Fitting a helical minibinder to ribonuclease VapC

This site on ribonuclease VapC from a Betaproteobacteria bacterium posed a problem of mixed chemistry. Aromatic and aliphatic side chains lay among arginines, carboxylates and loop backbone, so a partner had to cover nonpolar surface while compensating any polar groups it took out of water. Every structure and outcome here was computed, with prediction rather than experiment deciding each comparison.

Target sequence: MPGELVVDSGFLIGLFDETDPLHSRCRDFLRDYRGRFLTTEAVLTEALALLSHVQQSRCLDWLGDAAQAGLLIVDREPVDFRAVEKLARKYADQPMDFADASVVLLAHRSGIREILTADRRDFAVYRISGRTRFIDILAGDQ

Starting binder, 85 residues: MELTLEEFREEYEKNLRKLYDIAFDKLREIFDFVMEKGGNLSEEDKKKLAELKKKFKKFVKFLKSVEKRLENGEPPKDLKEFLEQ

Predicted complex (target, then binder):
Amino acid sequence: MPGELVVDSGFLIGLFDETDPLHSRCRDFLRDYRGRFLTTEAVLTEALALLSHVQQSRCLDWLGDAAQAGLLIVDREPVDFRAVEKLARKYADQPMDFADASVVLLAHRSGIREILTADRRDFAVYRISGRTRFIDILAGDQ
Amino acid sequence: MELTLEEFREEYEKNLRKLYDIAFDKLREIFDFVMEKGGNLSEEDKKKLAELKKKFKKFVKFLKSVEKRLENGEPPKDLKEFLEQ
Repeated sequence: MPGELVVDSGFLIGLFDETDPLHSRCRDFLRDYRGRFLTTEAVLTEALALLSHVQQSRCLDWLGDAAQAGLLIVDREPVDFRAVEKLARKYADQPMDFADASVVLLAHRSGIREILTADRRDFAVYRISGRTRFIDILAGDQ
Repeated sequence: MELTLEEFREEYEKNLRKLYDIAFDKLREIFDFVMEKGGNLSEEDKKKLAELKKKFKKFVKFLKSVEKRLENGEPPKDLKEFLEQ
């Protein structure tokens, strides 16, 4: 079975916004990667809101094709609002938005630690469970 | 010559992974085409994009049928055939 990676909004923005500083890295990763992407509706909502109209159209078209092929999986679990609130309290000093919380909870449920993120600083701080760290795939030292 | 259940499972997983690799390559080809054209798709570009998507969709349908056969405990009829798509 193909491998799986968790994806945040920064990776999607980097892919579809050619002016993003991470665009080349996101595109190069896409060329070499052979596996599935896991994400949440909160991440998708955030990414699309930050893209231009043309970029949104391209992103949605790609997401539809990827999902149809089973290469993109969007988390279908109901939102656990109490879990989100608990995370927000835990990380009050490094504020977590709703999309970030959804990614942490997805990683916890799936057991997948590998993440594609543009927000290296925040995801270096967040923990999946206990002391379990994310593995930042776009970091240069992998 | 019949595979053992374990040999069948290993062979099937290996072939299914190859099919997913191909699907990803096709999806990446569509991504590259769209991003290289910017916002200005000519009528010829729209035709090429439609052709790429049609090939992708046909391949995905095949991949899904193989996946369903595995879920039903049914081996592919010809492993060689689906790797040559």

The binder laid its first helix across the site, with support from its second. Each candidate was made from the best design so far, and all mutations were in the binder.

Introduced into the second helix, Val60Phe gave a severely compromised predicted affinity. Valine had rested against target Gln68 and Ala69. The ring may have been too bulky there, but the candidate could not be placed reliably enough to tell.

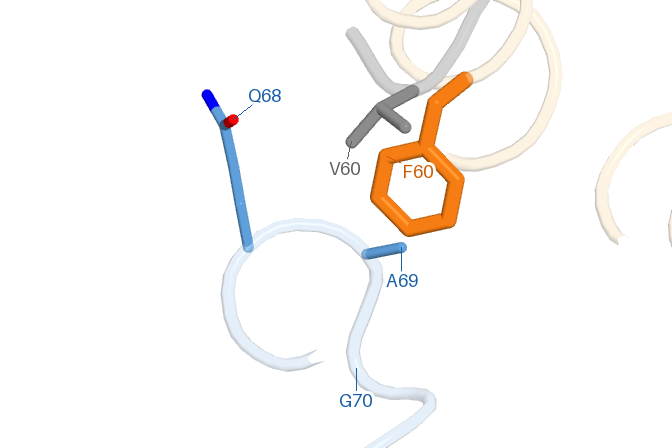
Val60Phe near target Gln68, Ala69 and Gly70, with the old side chain gray, the new one orange and target residues blue. Throughout, dashed lines are the polar contacts of just the one model drawn; the text goes by what most predictions agree on, which may be fewer bonds.

The next change was Glu13Thr/Phe24Asp/Gly38Asn/Glu67Asp, and computed binding declined. Aspartate at position 24 of the first helix hydrogen-bonded to the backbone of target Gly35 but gave up the ring's contacts with Leu30, Tyr33 and Phe37. Binder residue 38 also lost its backbone bond to target Arg58. A carboxylate in nonpolar surroundings was a plausible cost, though not isolated here.

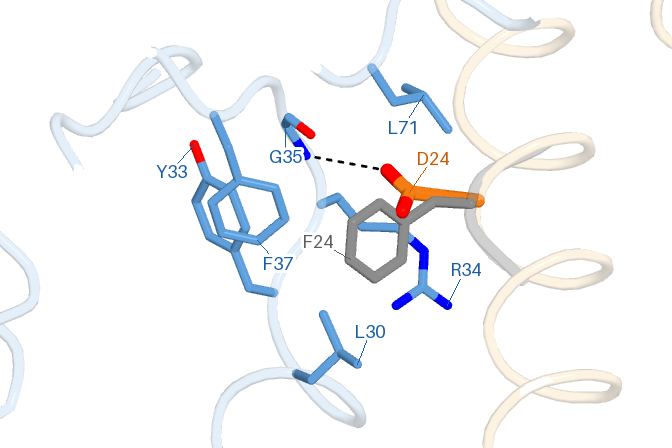
Phe24Asp among target Leu30, Tyr33, Gly35 and Phe37.

Edited by Arg17Lys/Asp21Phe/Leu27Phe/Leu63Met, the binder was expected to bind less strongly. Lys17 lost arginine's hold on target Met1, and binder Val60 slipped off target Gln68. Both new phenylalanines met the same partners as their predecessors, suggesting that the added bulk bought little.

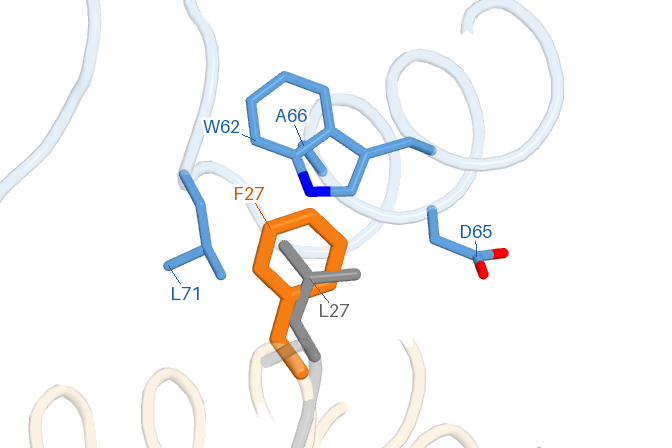
Leu27Phe beside target Trp62, Asp65, Ala66 and Leu71.

For Arg17Leu/Tyr20Met/Ala23Phe/Arg28Glu, the affinity prediction was a steep decline from the best design so far. These first-helix positions had faced target Met1, Pro2, Leu71 and Arg31. No dependable complex emerged, leaving the cause unresolved.

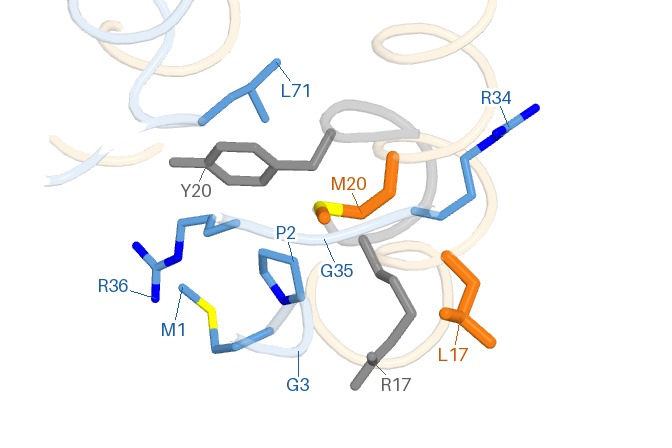
Tyr20Met and Arg17Leu, overlaid on the earlier pose, near target Met1, Pro2 and Leu71.

The complex bearing Phe24Val/Met35Ile/Lys53Ser/Phe56Trp was predicted to be much looser. The mutations removed the ring at position 24 and the lysine that had paired with target Asp61 and Asp65. Either loss could have mattered, but the new arrangement was too uncertain to interpret.

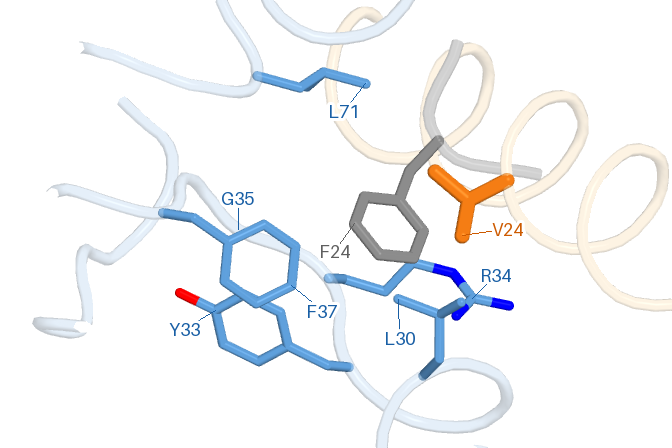
Phe24Val, overlaid on the earlier pose, among target Leu30, Tyr33, Phe37 and Leu71.

The Leu16Asn mutation compromised modelled affinity. Leucine in the first helix had leaned on target Met1, whereas asparagine found no lasting partner, and neighbouring binder Arg17 lost its bond to the Met1 backbone. A polar amide was probably a poor match for this nonpolar chain end.

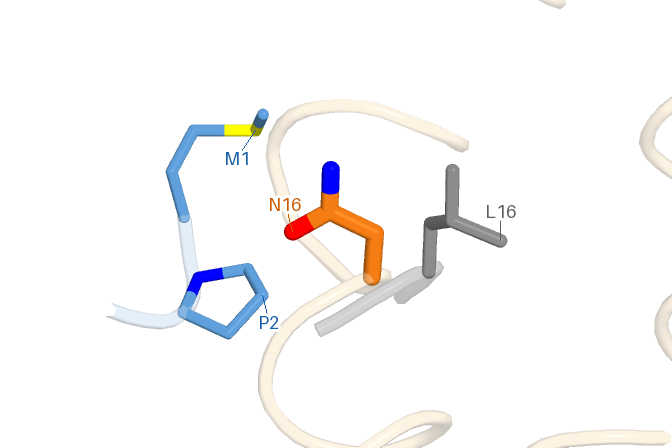
Leu16Asn near target Met1 and Pro2.

Introduced alone, Phe24Trp improved predicted affinity and was carried forward. The indole kept phenylalanine's contacts with target Leu30, Tyr33, Arg34, Phe37 and Leu71, reached Trp62 and Gly35, and hydrogen-bonded to the Gly35 backbone. Binder Tyr20 and Arg28 gained hydrogen bonds too. Aspartate had also bonded to Gly35, so tryptophan's advantage probably lay in combining a donor NH with a broad nonpolar face.

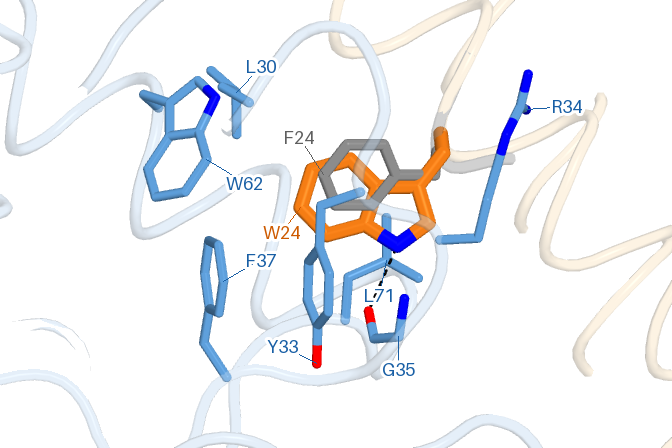
Phe24Trp among target Leu30, Gly35, Phe37, Trp62 and Leu71.

The Trp24 design then received Leu16Ile, with essentially no change in computed binding, and the mutation was not kept. Leucine now only grazed target Met1, so little was apparently lost when isoleucine made no stable contact.

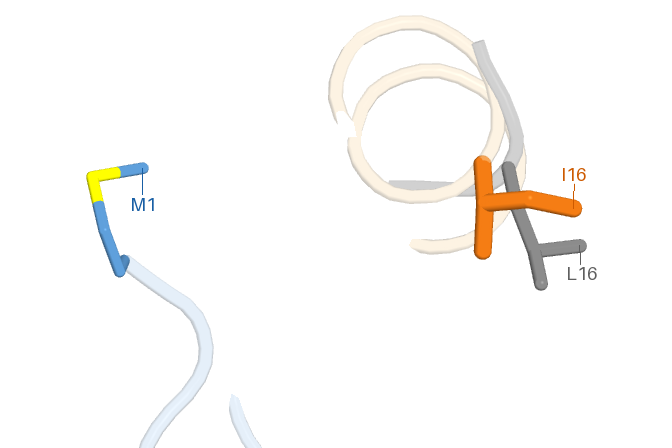
Leu16Ile near target Met1.

With Leu27Ile/Phe31Val/Lys64Gly/Glu67Arg, the binder was expected to bind far less strongly. Phe31, in the first helix, had covered target Leu15, Phe16, Arg27, Leu30 and Trp62, of which valine reached only Phe16 and Trp62. Underfilling this patch may have contributed, as may losing binder Lys64's contact with target Ala69.

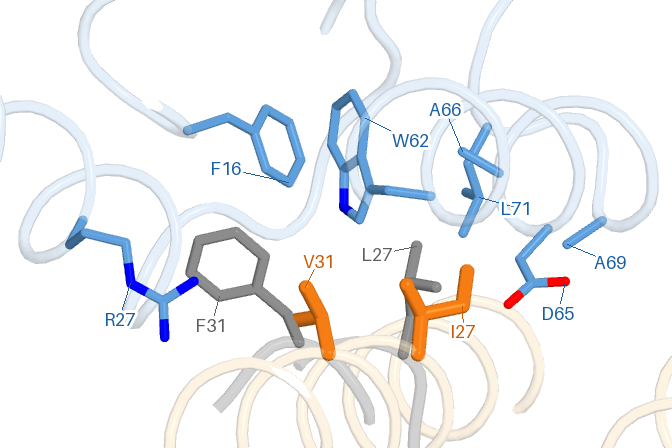
Phe31Val and Leu27Ile near target Phe16, Trp62, Asp65 and Ala66.

The affinity prediction for Ala23Arg/Phe31Met/Glu36Gln/Gly38Ala was a large decline. Methionine preserved most of Phe31's contacts, but Ala38, in the loop after the first helix, lost the backbone bond to target Arg58. Arg23 reached target Ala69 and Leu71 while binder Tyr20 let go of target Leu71 and Arg36, hinting that the long side chain displaced its neighbour.

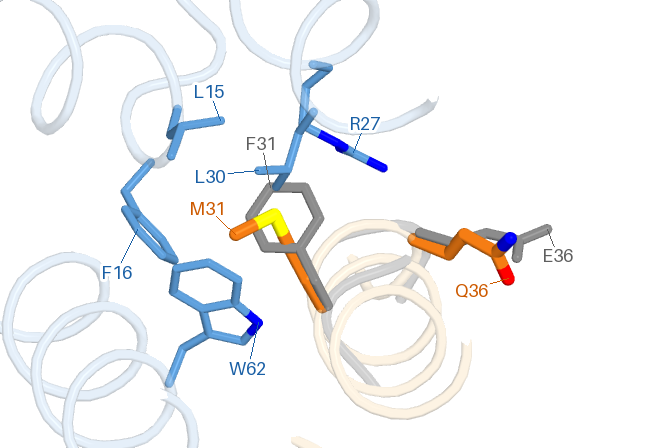
Phe31Met and Glu36Gln with target Leu15, Phe16, Leu30 and Trp62.

The complex carrying Asp21Tyr/Phe31Leu/Met35Trp/Phe56Asn was modelled as far looser. Leu31 touched only target Phe16 and Trp62, and Asn56 in the second helix abandoned target Asp65 and Ala69. Trp35 found new partners in target Leu15, His23 and Arg27, apparently without making up for the missing phenyl rings.

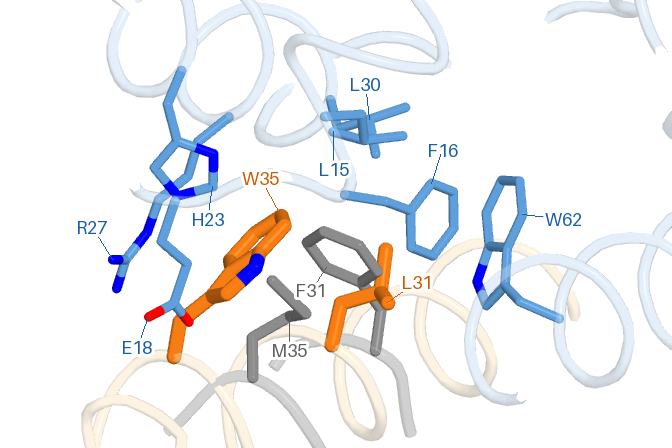
Met35Trp and Phe31Leu near target Leu15, Phe16, His23 and Trp62.

The Arg28Lys mutation left predicted affinity about the same and was not adopted. From the first helix, lysine reproduced arginine's hydrogen bonds to the backbone of target Leu30, Arg31 and Tyr33. It also kept a positive charge near target Arg34, presumably preserving benefit and penalty alike.

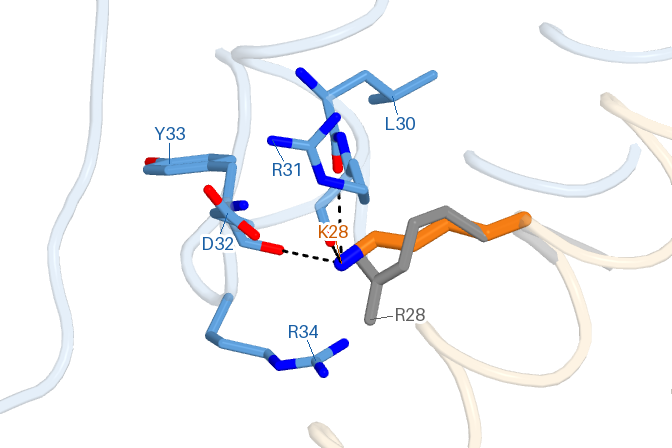
Arg28Lys beside target Leu30, Arg31, Tyr33 and Arg34.

Introduced together, Glu11Tyr/Trp24Phe/Lys68Glu/Lys80Leu lowered computed affinity. Of these positions only 24 touched the target, and restoring phenylalanine removed the bond to target Gly35 and the contact with Trp62. This agreed with the earlier gain from tryptophan alone.

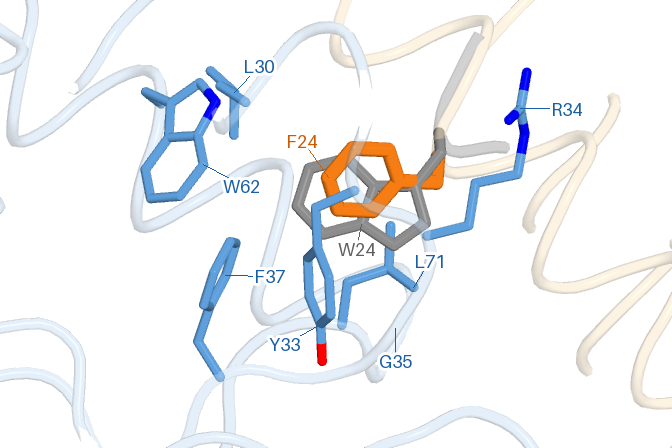
Trp24Phe among target Gly35, Phe37, Trp62 and Leu71.

Another candidate carried Tyr20His/Arg28Met/Lys57Thr/Lys64His, and predicted binding was little changed, so the Trp24 design stood. His20 barely reached the target, and Met28 still lay against target Leu30 and Arg31 but made no backbone bonds. Either the lost interactions were dispensable or new ones offset them, such as the bond from His64 to the backbone of target Gln68.

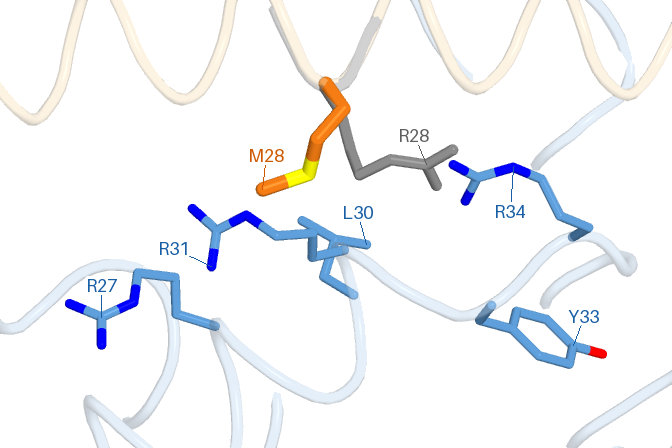
Arg28Met beside target Leu30, Arg31 and Arg34.

Edited by Tyr20Asp/Phe31Glu/Val60Phe/Lys64Gly, the binder was expected to bind much more weakly. Asp20 and Glu31 formed salt bridges with target Arg36 and Arg27, respectively, but position 31 lost all its nonpolar packing. Ion pairs seemed a poor exchange for that coverage. Phe60 did fit against target Gln68 and Ala69 here, leaving its share of the loss unclear.

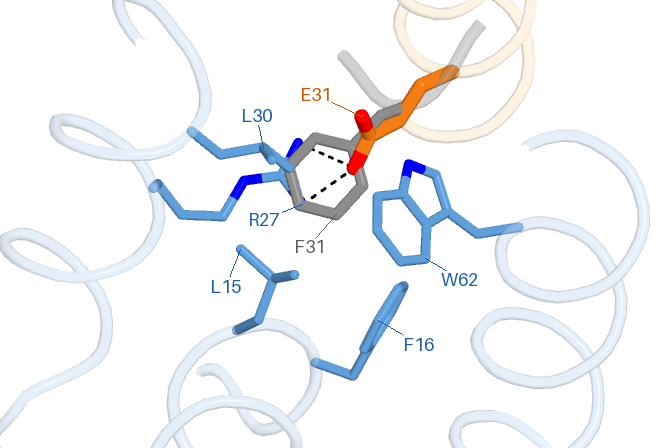
Phe31Glu among target Leu15, Phe16, Arg27, Leu30 and Trp62.

For Leu16Val/Arg17Lys/Asp21Ala/Lys77Glu, computed affinity showed no real departure from the best design so far, which was retained. Val16 settled against target Pro2, and Ala21 still met target Arg34. Binder Arg17 had only brushed the target and position 77 lay outside the interface, which may explain the tolerance.

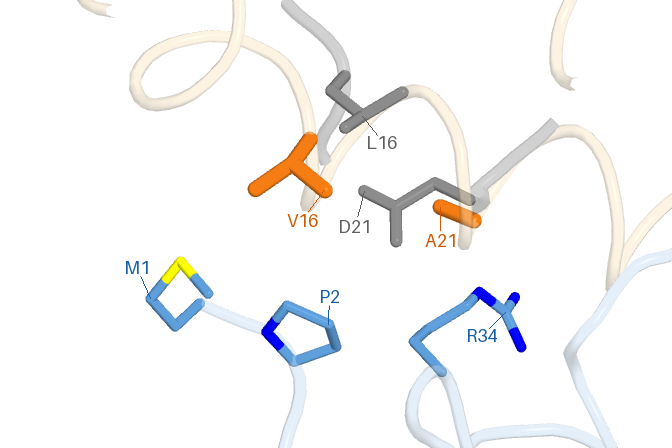
Asp21Ala and Leu16Val near target Met1, Pro2 and Arg34.

The complex bearing Leu16Val/Arg28Asn/Lys46Glu/Val60Ala was predicted to be tighter, and all four mutations were carried forward. Asn28 gave up arginine's backbone bonds but removed a positive charge near target Arg34, which now formed a salt bridge with binder Asp21. Val16 met target Pro2, Ala60 stayed against target Gln68 and Ala69, and Glu46 had no steady contact. Relief of repulsion was plausible, but uncharged Met28 and Val16 had each appeared in candidates that gained nothing, so no single mutation could be credited.

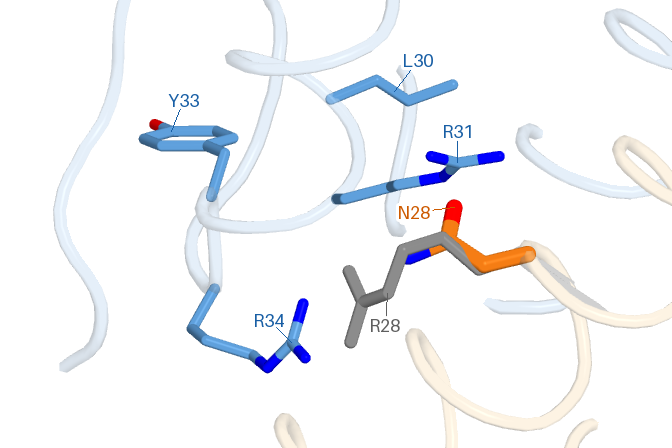
Arg28Asn beside target Leu30, Arg31, Tyr33 and Arg34.

The Tyr20Glu/Gly38Val/Phe56Asp/Glu67Asp mutations sharply compromised modelled affinity. Tyr20 had spread across target Pro2, Arg34, Gly35, Arg36 and Leu71, and Glu67 had paired with Arg36. Asp56 would also have brought negative charge toward target Asp65. Without a trustworthy complex, these remained only possible causes.

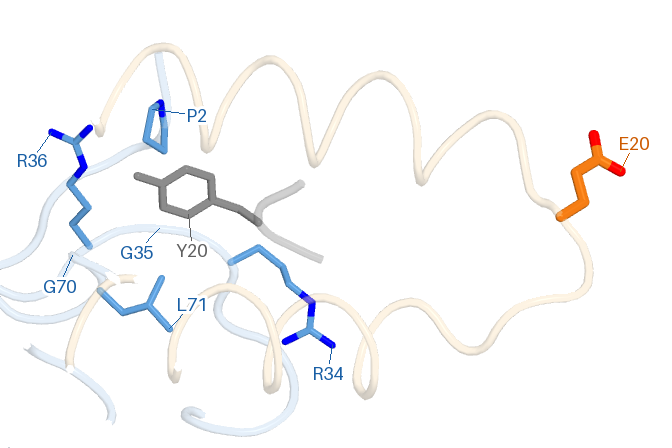
Tyr20Glu, overlaid on the earlier pose, near target Pro2, Arg34, Arg36 and Leu71.

The best design overall carried Leu16Val/Phe24Trp/Arg28Asn/Lys46Glu/Val60Ala. It was predicted to bind far better than the start, through a confidently modelled interface.

Final sequence: MELTLEEFREEYEKNVRKLYDIAWDKLNEIFDFVMEKGGNLSEEDEKKLAELKKKFKKFAKFLKSVEKRLENGEPPKDLKEFLEQ

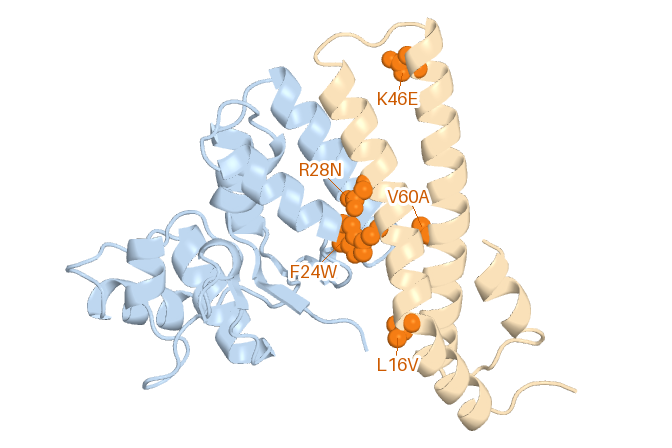
The final complex, with the target pale blue, the binder pale orange and side chains differing from the start as orange spheres.

The predictions favored a first helix with aromatic anchors at positions 24 and 31. Tryptophan at 24, the only gain isolated by a single mutation, covered target Leu30, Phe37, Trp62 and Leu71 while bonding to the Gly35 backbone. Phenylalanine at 31 covered target Phe16, Leu30 and Trp62, and every candidate replacing it fared far worse, though always with other mutations present.

Around these anchors, the favored binder kept Tyr20 along the target's loop and strand, Phe56 against target Asp65 and Ala69, and Gly38 bonded through its backbone to target Arg58. It had small residues at 23 and 60, an aliphatic one at 16 and a neutral one at the tolerant position 28. Its acids at 21, 25, 32 and 67 met target arginines, and its Lys53 met target Asp61 and Asp65. The predictions argued against phenylalanine at 60, asparagine at 16, and shrinking or charging either anchor, even in return for a new hydrogen bond or salt bridge.